Substitutions in a minibinder against a NusG-like protein

The target is a NusG-like N-terminal domain-containing protein from Phenylobacterium deserti, possibly one domain of it: MPRPTRRKPATSTTPSLGTSSRPDWGLSMSESAWYAVRTATRRERKALQSLNEFGFTAFLPCETRWTHDRNGKDVAYSPLFPGYLFVLIRPSEIHDVLEIDGVHDFVRCIDGSGEAAPMPIPAKAILTIQAEERAGAYDRTKSKRRVYRPRKGDRVMVEAGTWLGFIGKVLATPRGERAHVMLEGPFGRGVTLNSDQLRAA

The starting design is an 87-residue helical minibinder: MSEEEEKILEEIVRMIFLFLIFMLIRAIERNNPEMQKLIFRFFMKMEGSSPEEIVEIFMELYEKMKERGDPEFVKMYEKFFEALKKR

Backbone model:
């Protein structure tokens, strides 16, 4: 079971539970900001649900694509940033979020203070992603049926997702709409991508 | 500025924000705190800026990455520029 519910996170007196870290980035303890939260891969929706149940505003951006099932096509939702989601909180609420099931840590960065602290994400960036998701920009089910079908050995360009703009070579095409791609250049690693993210290079 | 030009600029800005978040997460995965700090500082400069200013700040960040000599992140930018040109 998750930790006991924090009934009034936004209205209670500041707990000051030994975090004592001053807000980095110039934010006051009472100003809300978006923060990135690390979760286990494939546990993002659980963390999202837990955060929402505890009264926190959270956002898990997803892409949608067709997938196969026993009845033909179905729709699959995949996190745009696997292992991450975003929460809108005040810095005074950081400790409370860390107690929530599925939350591993905040994304932290060192600011001019010299201390590593949860890194606020500019609100405009989050609002942009939210607007793009609502507009269907990450909805691969609206793509034309004339979709490039990668073959082993193909040189491809990534047209969407985390690896946008990268060139790679197809190593394998597992069943379905996926390809295992070795990215070229200094990022040279194997990644699994959906074929609808790819174009022949 | 025409309506078409304004829409193109807005699309570029949206692509910039998405790209910067990908770069930030990449820097986190690489345990590269200097790059995380640099990307975040430039993100904060974009808060409240016009679309034209955002593009200028984005290009300034590119120049800073070239000065620091991290080829991985410079290459990400160059591929992003190639992707923009295909539009």
């Amino acid at each position: 079971m998750p930790r006991p519910t924090r009934r009034k996170p936004a209205t209670s007196t500041t707990p000051s539970l030994g975090t004592s870290s001053r807000p980095d980035w110039g934010l006051s303890m009472s100003e809300s900001a978006w923060y990135a939260v690390r979760t286990a891969t494939r546990r993002e929706r659980k963390a999202l649900q837990s955060l929402n149940e505890f009264g926190f505003t959270a956002f898990l951006p997803c892409e949608t694509r067709w997938t196969h099932d026993r009845n033909g096509k179905d729709v699959a939702y995949s996190p745009l940033f696997p292992g991450y989601l975003f929460v809108l909180i005040r810095p005074s609420e950081i400790h409370d979020v860390l107690e929530i099931d599925g939350v591993h840590d905040f994304v932290r960065c060192i600011d001019g203070s010299g201390e590593a602290a949860p890194m606020p994400i500019p609100a405009k960036a989050i609002l942009t992603i939210q607007a793009e998701e609502r507009a269907g920009a990450y909805d691969r089910t609206k793509s034309k049926r004339r979709v490039y079908r990668p073959r082993k050995g193909d040189r491809v360009m990534v047209e969407a997702g985390t690896w946008l703009g990268f060139i790679g070579k197809v190593l394998a095409t597992p069943r379905g709409e996926r390809a295992h791609v070795m990215l070229e250049g200094p990022f040279g690693r194997g990644v699994t991508l959906n074929s609808d993210q790819l174009r022949a290079a | 500025m025409s309506e078409e030009e304004e829409k193109i600029l807005e699309e570029i800005v949206r692509m910039i924000f998405l790209f910067l978040i990908f770069m930030l997460i990449r820097a986190i995965e690489r345990n590269n705190p200097e790059m995380q700090k640099l990307i975040f500082r430039f993100f904060m400069k974009m808060e409240g800026s016009s679309p034209e200013e955002i593009v200028e700040i984005f290009m300034e960040l590119y120049e800073k990455m070239k000065e620091r000599g991290d080829p991985e992140f410079v290459k990400m930018y160059e591929k992003f520029f190639e992707a923009l040109k295909k539009r």

The site on the target takes in a helical stretch from Ala123 to Glu132, strand residues such as Tyr84, Phe86 and Arg108, and loop residues such as Trp25, Phe81 and Met119 to Pro122. All structures and binding effects described here come from computation, and none has been measured in a laboratory. Each mutant carries one substitution in the binder and is compared with the best design so far. At the outset that is the starting design, which the prediction cannot place on the target with confidence.

What does M44E do, putting a negative charge in the binder's second helix where Met44 has no established target contact? The mutant comes out behind in the prediction. Its placement is still uncertain, so no particular contact can be blamed. Met44 stays.

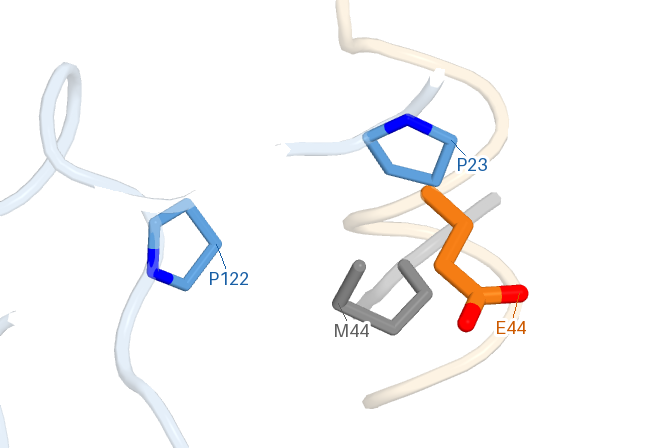
M44E is shown with target Pro23 and Pro122, with the old side chain gray, the new one orange and the target's residues blue. Throughout, dashed lines are the polar contacts of just the one model drawn; only those that persist from model to model count as bonds in the text.

How does F17E fare, exchanging an aromatic ring in the first helix, with no known partner, for a carboxylate? The modelled interaction gets weaker, and the binder still has no dependable position. Losing nonpolar surface may be the cost, and Phe17 is kept.

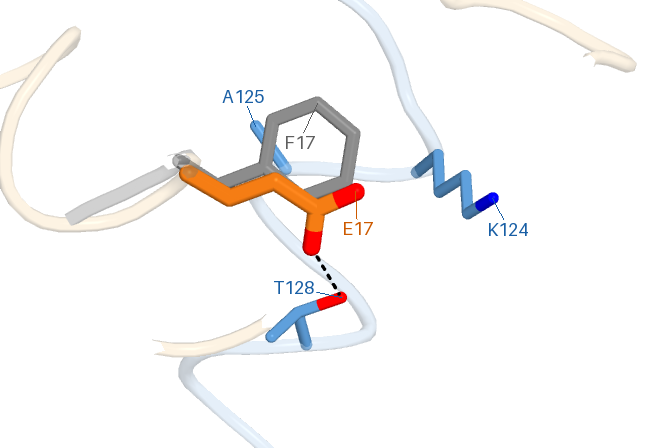
F17E is shown with target Lys124, Ala125 and Thr128.

What about the opposite exchange, E29F, at a glutamate later in the first helix whose contacts are also unresolved? This is a predicted loss. The ring finds no reliable partner, so added hydrophobic surface alone does not appear to anchor the binder. Glu29 remains.

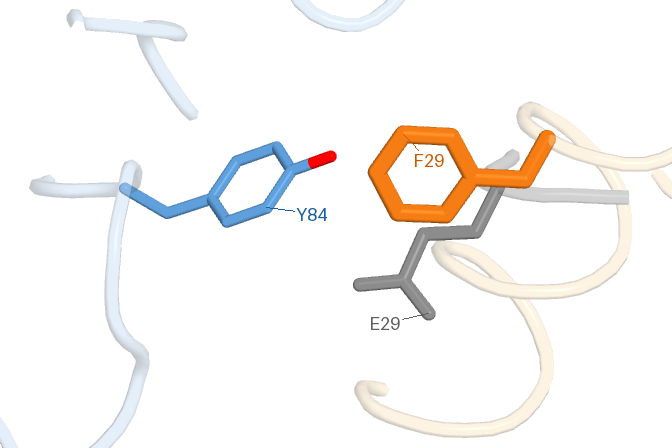
E29F is shown with target Tyr84.

What follows from E47A, which trims an acidic side chain with no assigned contacts in the second helix to a methyl group? The substitution is predicted to be damaging and is dropped. Alanine generally suits helices, but the complex remains too uncertain to explain the result.

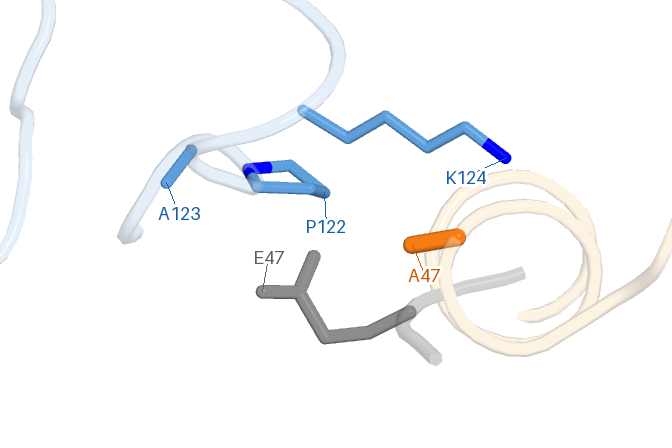
E47A is shown with target Pro122, Ala123 and Lys124.

Where does F43E rank, replacing a second-helix phenylalanine of unknown contacts with glutamate? It falls behind in the prediction, again without a settled arrangement. Burying a charge is costly, which could matter if this position faces a nonpolar surface. Phe43 is retained.

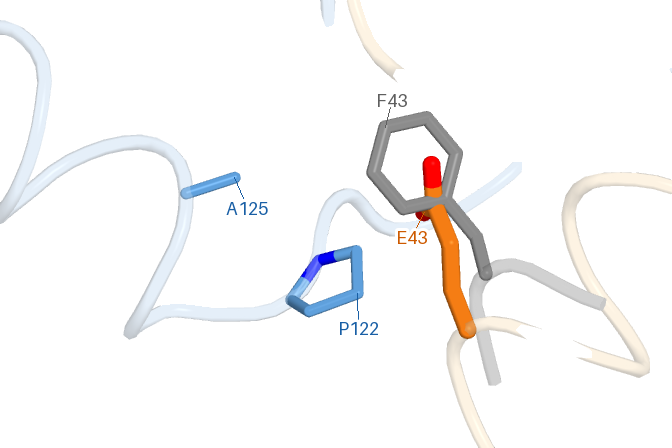
F43E is shown with target Pro122 and Ala125.

What is the effect of R14Y, which swaps a positive charge in the first helix, not yet tied to any target residue, for an aromatic ring? The modelled interaction weakens. Tyrosine makes no trustworthy contact that would reveal why, and Arg14 stays.

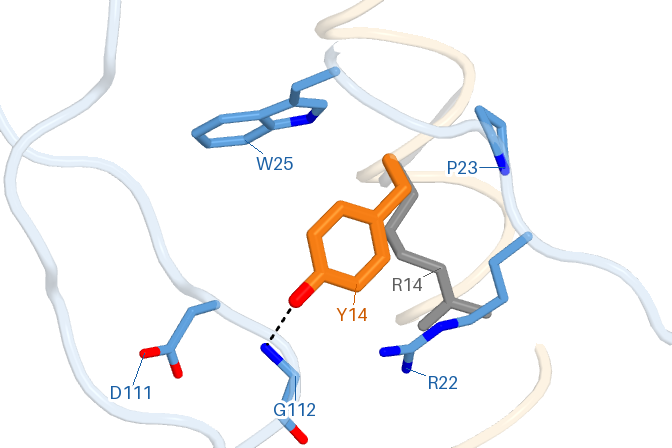
R14Y is shown with target Arg22, Pro23, Trp25, Asp111 and Gly112, with the old binder laid onto the new pose.

How does Q36E compare, turning a second-helix amide with no defined partner into an acid of similar shape? The result is a predicted loss, and the binding mode is still undetermined. The added charge or the missing hydrogen-bond donor could be responsible. Gln36 is kept.

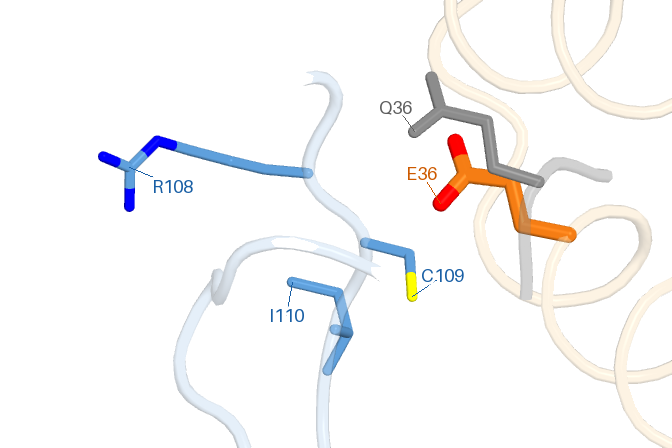
Q36E is shown with target Arg108, Cys109 and Ile110.

What happens with F22L, a smaller nonpolar side chain at a first-helix position whose contacts are unclear? The mutant comes out behind in the prediction and is set aside. With the binder still unplaced, contacts offer no explanation.

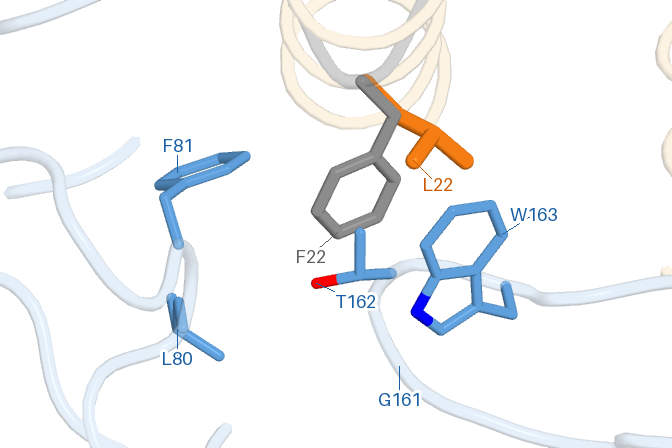
F22L is shown with target Leu80, Phe81, Gly161, Thr162 and Trp163.

How does the same exchange fare as F73L, in the fourth helix, where Phe73 has no established partner either? It is predicted to be damaging. The model gives no firm interface, and the effect could also lie in the binder's own packing. Phe73 remains.

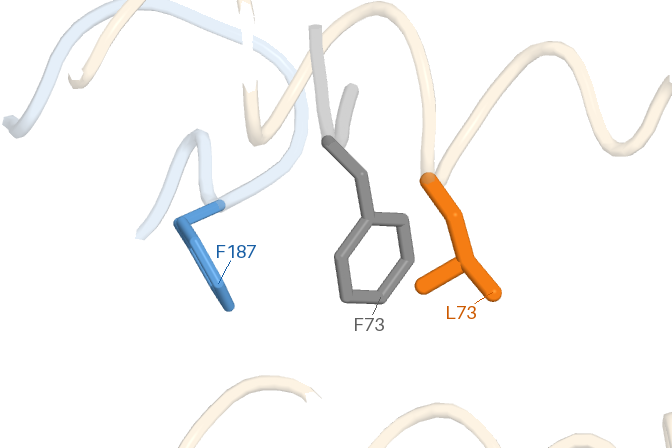
F73L is shown with target Phe187.

What does I21Y do, enlarging a first-helix isoleucine with unresolved contacts into a ring with a hydroxyl group? The modelled interaction gets weaker. The extra bulk and polarity bring no well-defined fit, and Ile21 is kept.

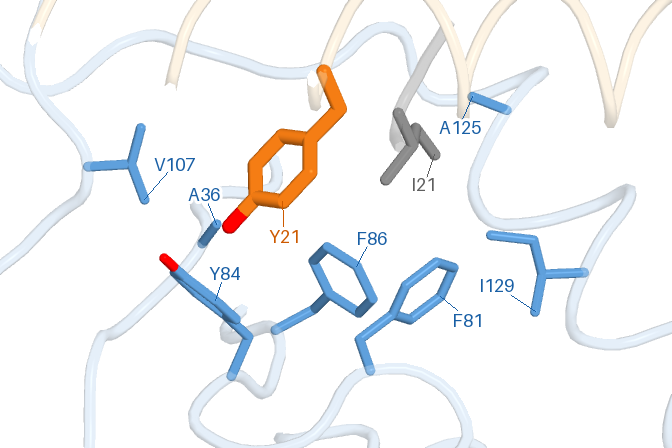
I21Y is shown with target residues including Phe81, Tyr84, Phe86, Val107 and Ile129.

And F22V, which puts a short, branched side chain in place of Phe22, still without an assigned partner? This too is a predicted loss, with no reliable placement. Leucine and valine both remove the ring and reduce size, so one of those features may matter here. The starting design remains the best design so far.

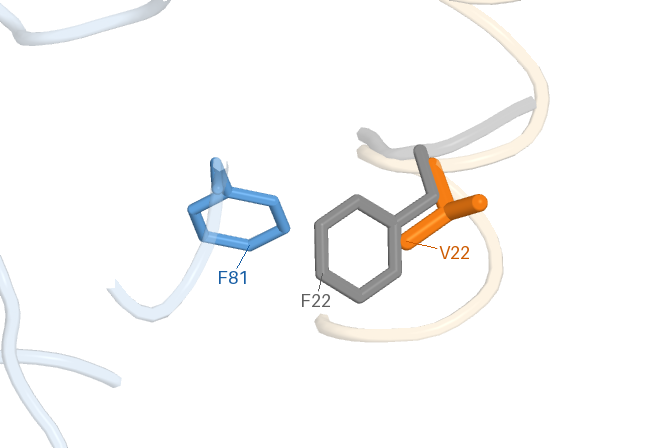
F22V is shown with target Phe81, with the old binder laid onto the new pose.

What comes of L18K, which introduces a positive charge in the first helix where Leu18 has no defined contact? The mutant comes out ahead in the prediction, and the binder now takes a recognizable position on the target. Lys18 rests against the target's Ile129 and forms a salt bridge with its Glu132. Lysine probably suits this spot because its hydrocarbon stem can cover a nonpolar residue while its tip reaches an acid, a pairing that may help fix the binder's orientation. L18K is carried forward.

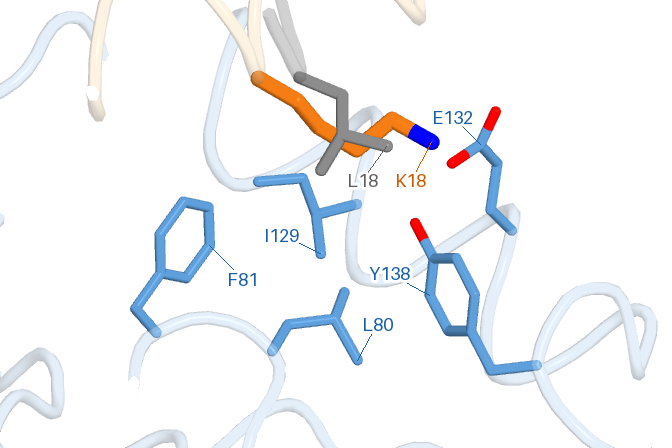
L18K is shown with target Leu80, Phe81, Ile129, Glu132 and Tyr138.

How does F40W fare in the second helix, where Phe40 lies against the target's Trp25, Met119 and Pro120? The modelled interaction gets much stronger. Trp40 keeps those partners and adds a hydrogen bond to the backbone of Pro120. Nearby, the binder's Glu47 now meets target Ala123 and hydrogen-bonds to the backbone of target Lys124. The likely reason is that tryptophan offers both a broad nonpolar face and a ring NH, which phenylalanine lacks, to pair with a backbone carbonyl. F40W joins L18K in the best design so far.

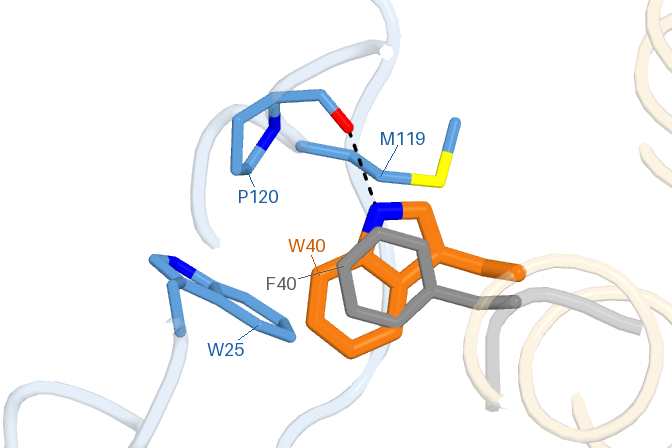
F40W is shown with target Trp25, Met119 and Pro120.

What is the effect of L24S, at a first-helix leucine that sits against the target's Met119? The predicted loss is large. Serine only grazes the methionine, and its short, polar side chain probably leaves a gap in the nonpolar patch that the binder's Trp40 also uses. Serine is also less favorable in a helix. Leu24 stays.

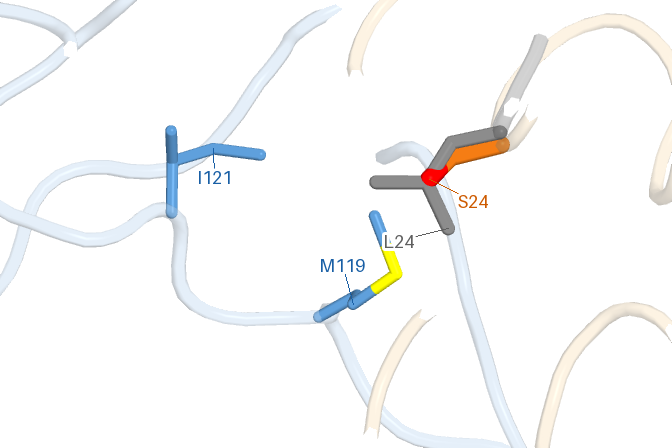
L24S is shown with target Met119 and Ile121.

What does E72D do, shortening a fourth-helix glutamate that just brushes the target's Pro186 and Phe187? It is predicted to be advantageous. Asp72 has no persistent contact with the target, but the binder shifts. Its Phe22 gains contact with target Gly161, its Ile25 meets target Thr162, and its Arg26 hydrogen-bonds to the backbone of that threonine. Meanwhile binder Glu47 loses its packing against target Ala123, and binder Met76 leaves target Phe187. The contacts at position 72 do not explain the gain, which may come from the repositioning. E72D is carried forward.

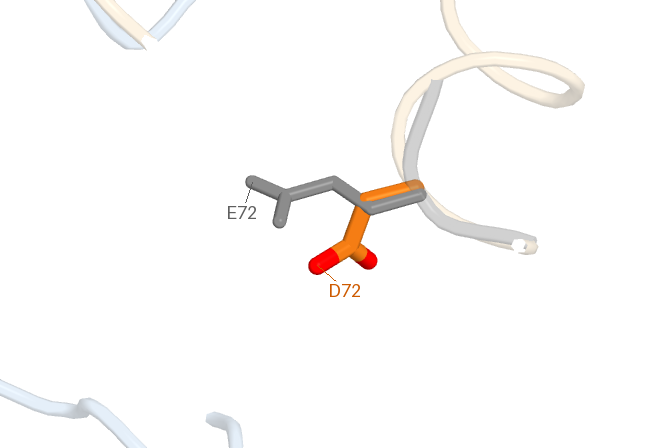
E72D is shown with the old binder laid onto the new pose and no target residue close enough to be drawn.

How does P33N compare, at a proline in the second helix that has no lasting contact with the target? The mutant comes out behind in the prediction. Asn33 does reach target Ile110, but the binder's Arg26 and Gln36 lose their hydrogen bonds to the backbones of target Thr162 and Arg108, and its Met44 leaves target Pro120. Binder Lys86 also comes close to the like-charged target Arg199. Proline's rigidity may help set the start of this helix, in which case one new contact is a poor trade for it. Pro33 is kept.

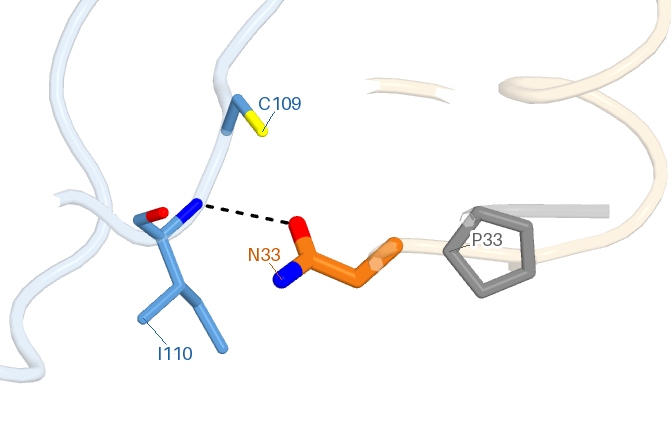
P33N is shown with target Cys109 and Ile110.

What follows from E29D, which shortens the first-helix glutamate that hydrogen-bonds to the target's Tyr84? The modelled interaction gets much weaker. Asp29 still makes that hydrogen bond, but the binder's Ile21 loses target Phe86, and its Ile25 and Arg26 lose target Thr162. Possibly the shorter side chain can reach the tyrosine only by pulling the helix out of position. Together with the earlier phenylalanine result, this suggests that both glutamate's polar tip and its reach matter. Glu29 stays.

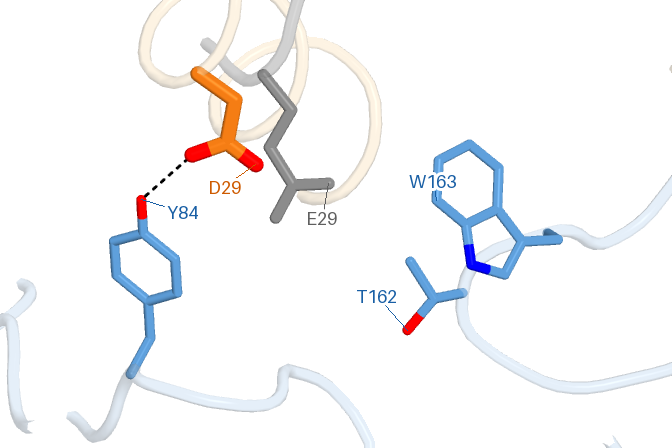
E29D is shown with target Tyr84, Thr162 and Trp163.

What happens with I28Y, one position earlier in the same helix, where Ile28 touches the target's Val107? The result is a predicted gain. Tyr28 keeps Val107, adds contact with target Tyr84 and hydrogen-bonds to target Arg38. The binder shifts again, bringing its Ile21 against target Ile121, its Gln36 against target Cys109 and its Glu47 against target Lys124, while its Phe22 leaves target Phe81, Gly161 and Thr162. Tyrosine probably fits because its ring covers more of the strand surface while its hydroxyl reaches a polar partner. I28Y is kept.

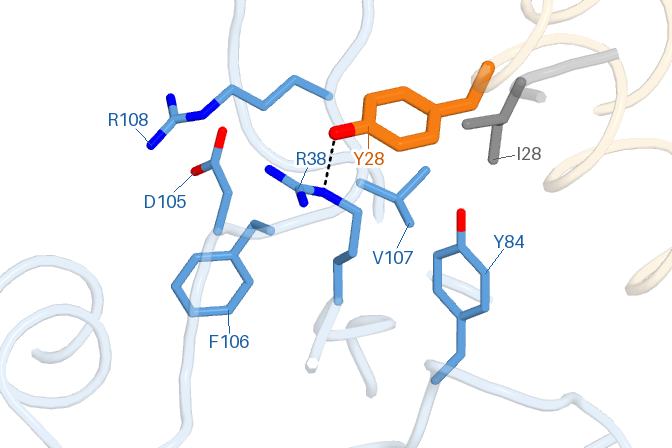
I28Y is shown with target Arg38, Tyr84, Asp105, Phe106, Val107 and Arg108.

The best design overall combines L18K, I28Y, F40W and E72D. It comes out far ahead of the start in the prediction, and its interface is modelled with confidence. Its sequence is: MSEEEEKILEEIVRMIFKFLIFMLIRAYERNNPEMQKLIWRFFMKMEGSSPEEIVEIFMELYEKMKERGDPDFVKMYEKFFEALKKR

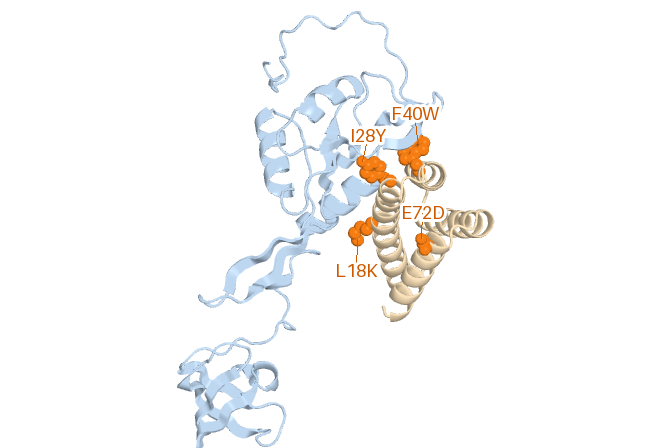
The whole final complex is shown with the target pale blue, the binder pale orange and the side chains that differ from the start as orange spheres.

Against this target, the predictions favor a nonpolar center supplied by the binder's first two helices. On the first, Phe17 lies along target Lys124, Ala125 and Thr128. Ile21 meets target Phe81, Phe86 and Ile121, Leu24 covers target Met119, and Ile25 sits against target Phe81 and Tyr84. On the second, Phe43 and Met44 rest on target Pro122. The preferred large aromatics also form hydrogen bonds: tryptophan at binder position 40 to the target's Pro120 backbone, and tyrosine at 28 to the target's Arg38.

Around this center, the predictions favor long polar side chains. The binder's Arg14 and Lys18 form salt bridges with target Glu132, and its Glu29 reaches target Tyr84. Binder Gln36, Lys37 and Glu47 hydrogen-bond to the target backbone at Arg108, Ile110 and Ala123 to Lys124, respectively. Proline at binder position 33 and aspartate at 72 are also preferred, probably for indirect reasons.

The largest predicted penalties come from shortening the binder's Leu24 to serine or its Glu29 to aspartate. The predictions also disfavor glutamate at binder positions 17, 36, 43 and 44, tyrosine at 14 and 21, phenylalanine at 29, alanine at 47, and the smaller side chains tried at 22 and 73. Those comparisons come from designs with no settled position on the target, so they say less about this particular interface.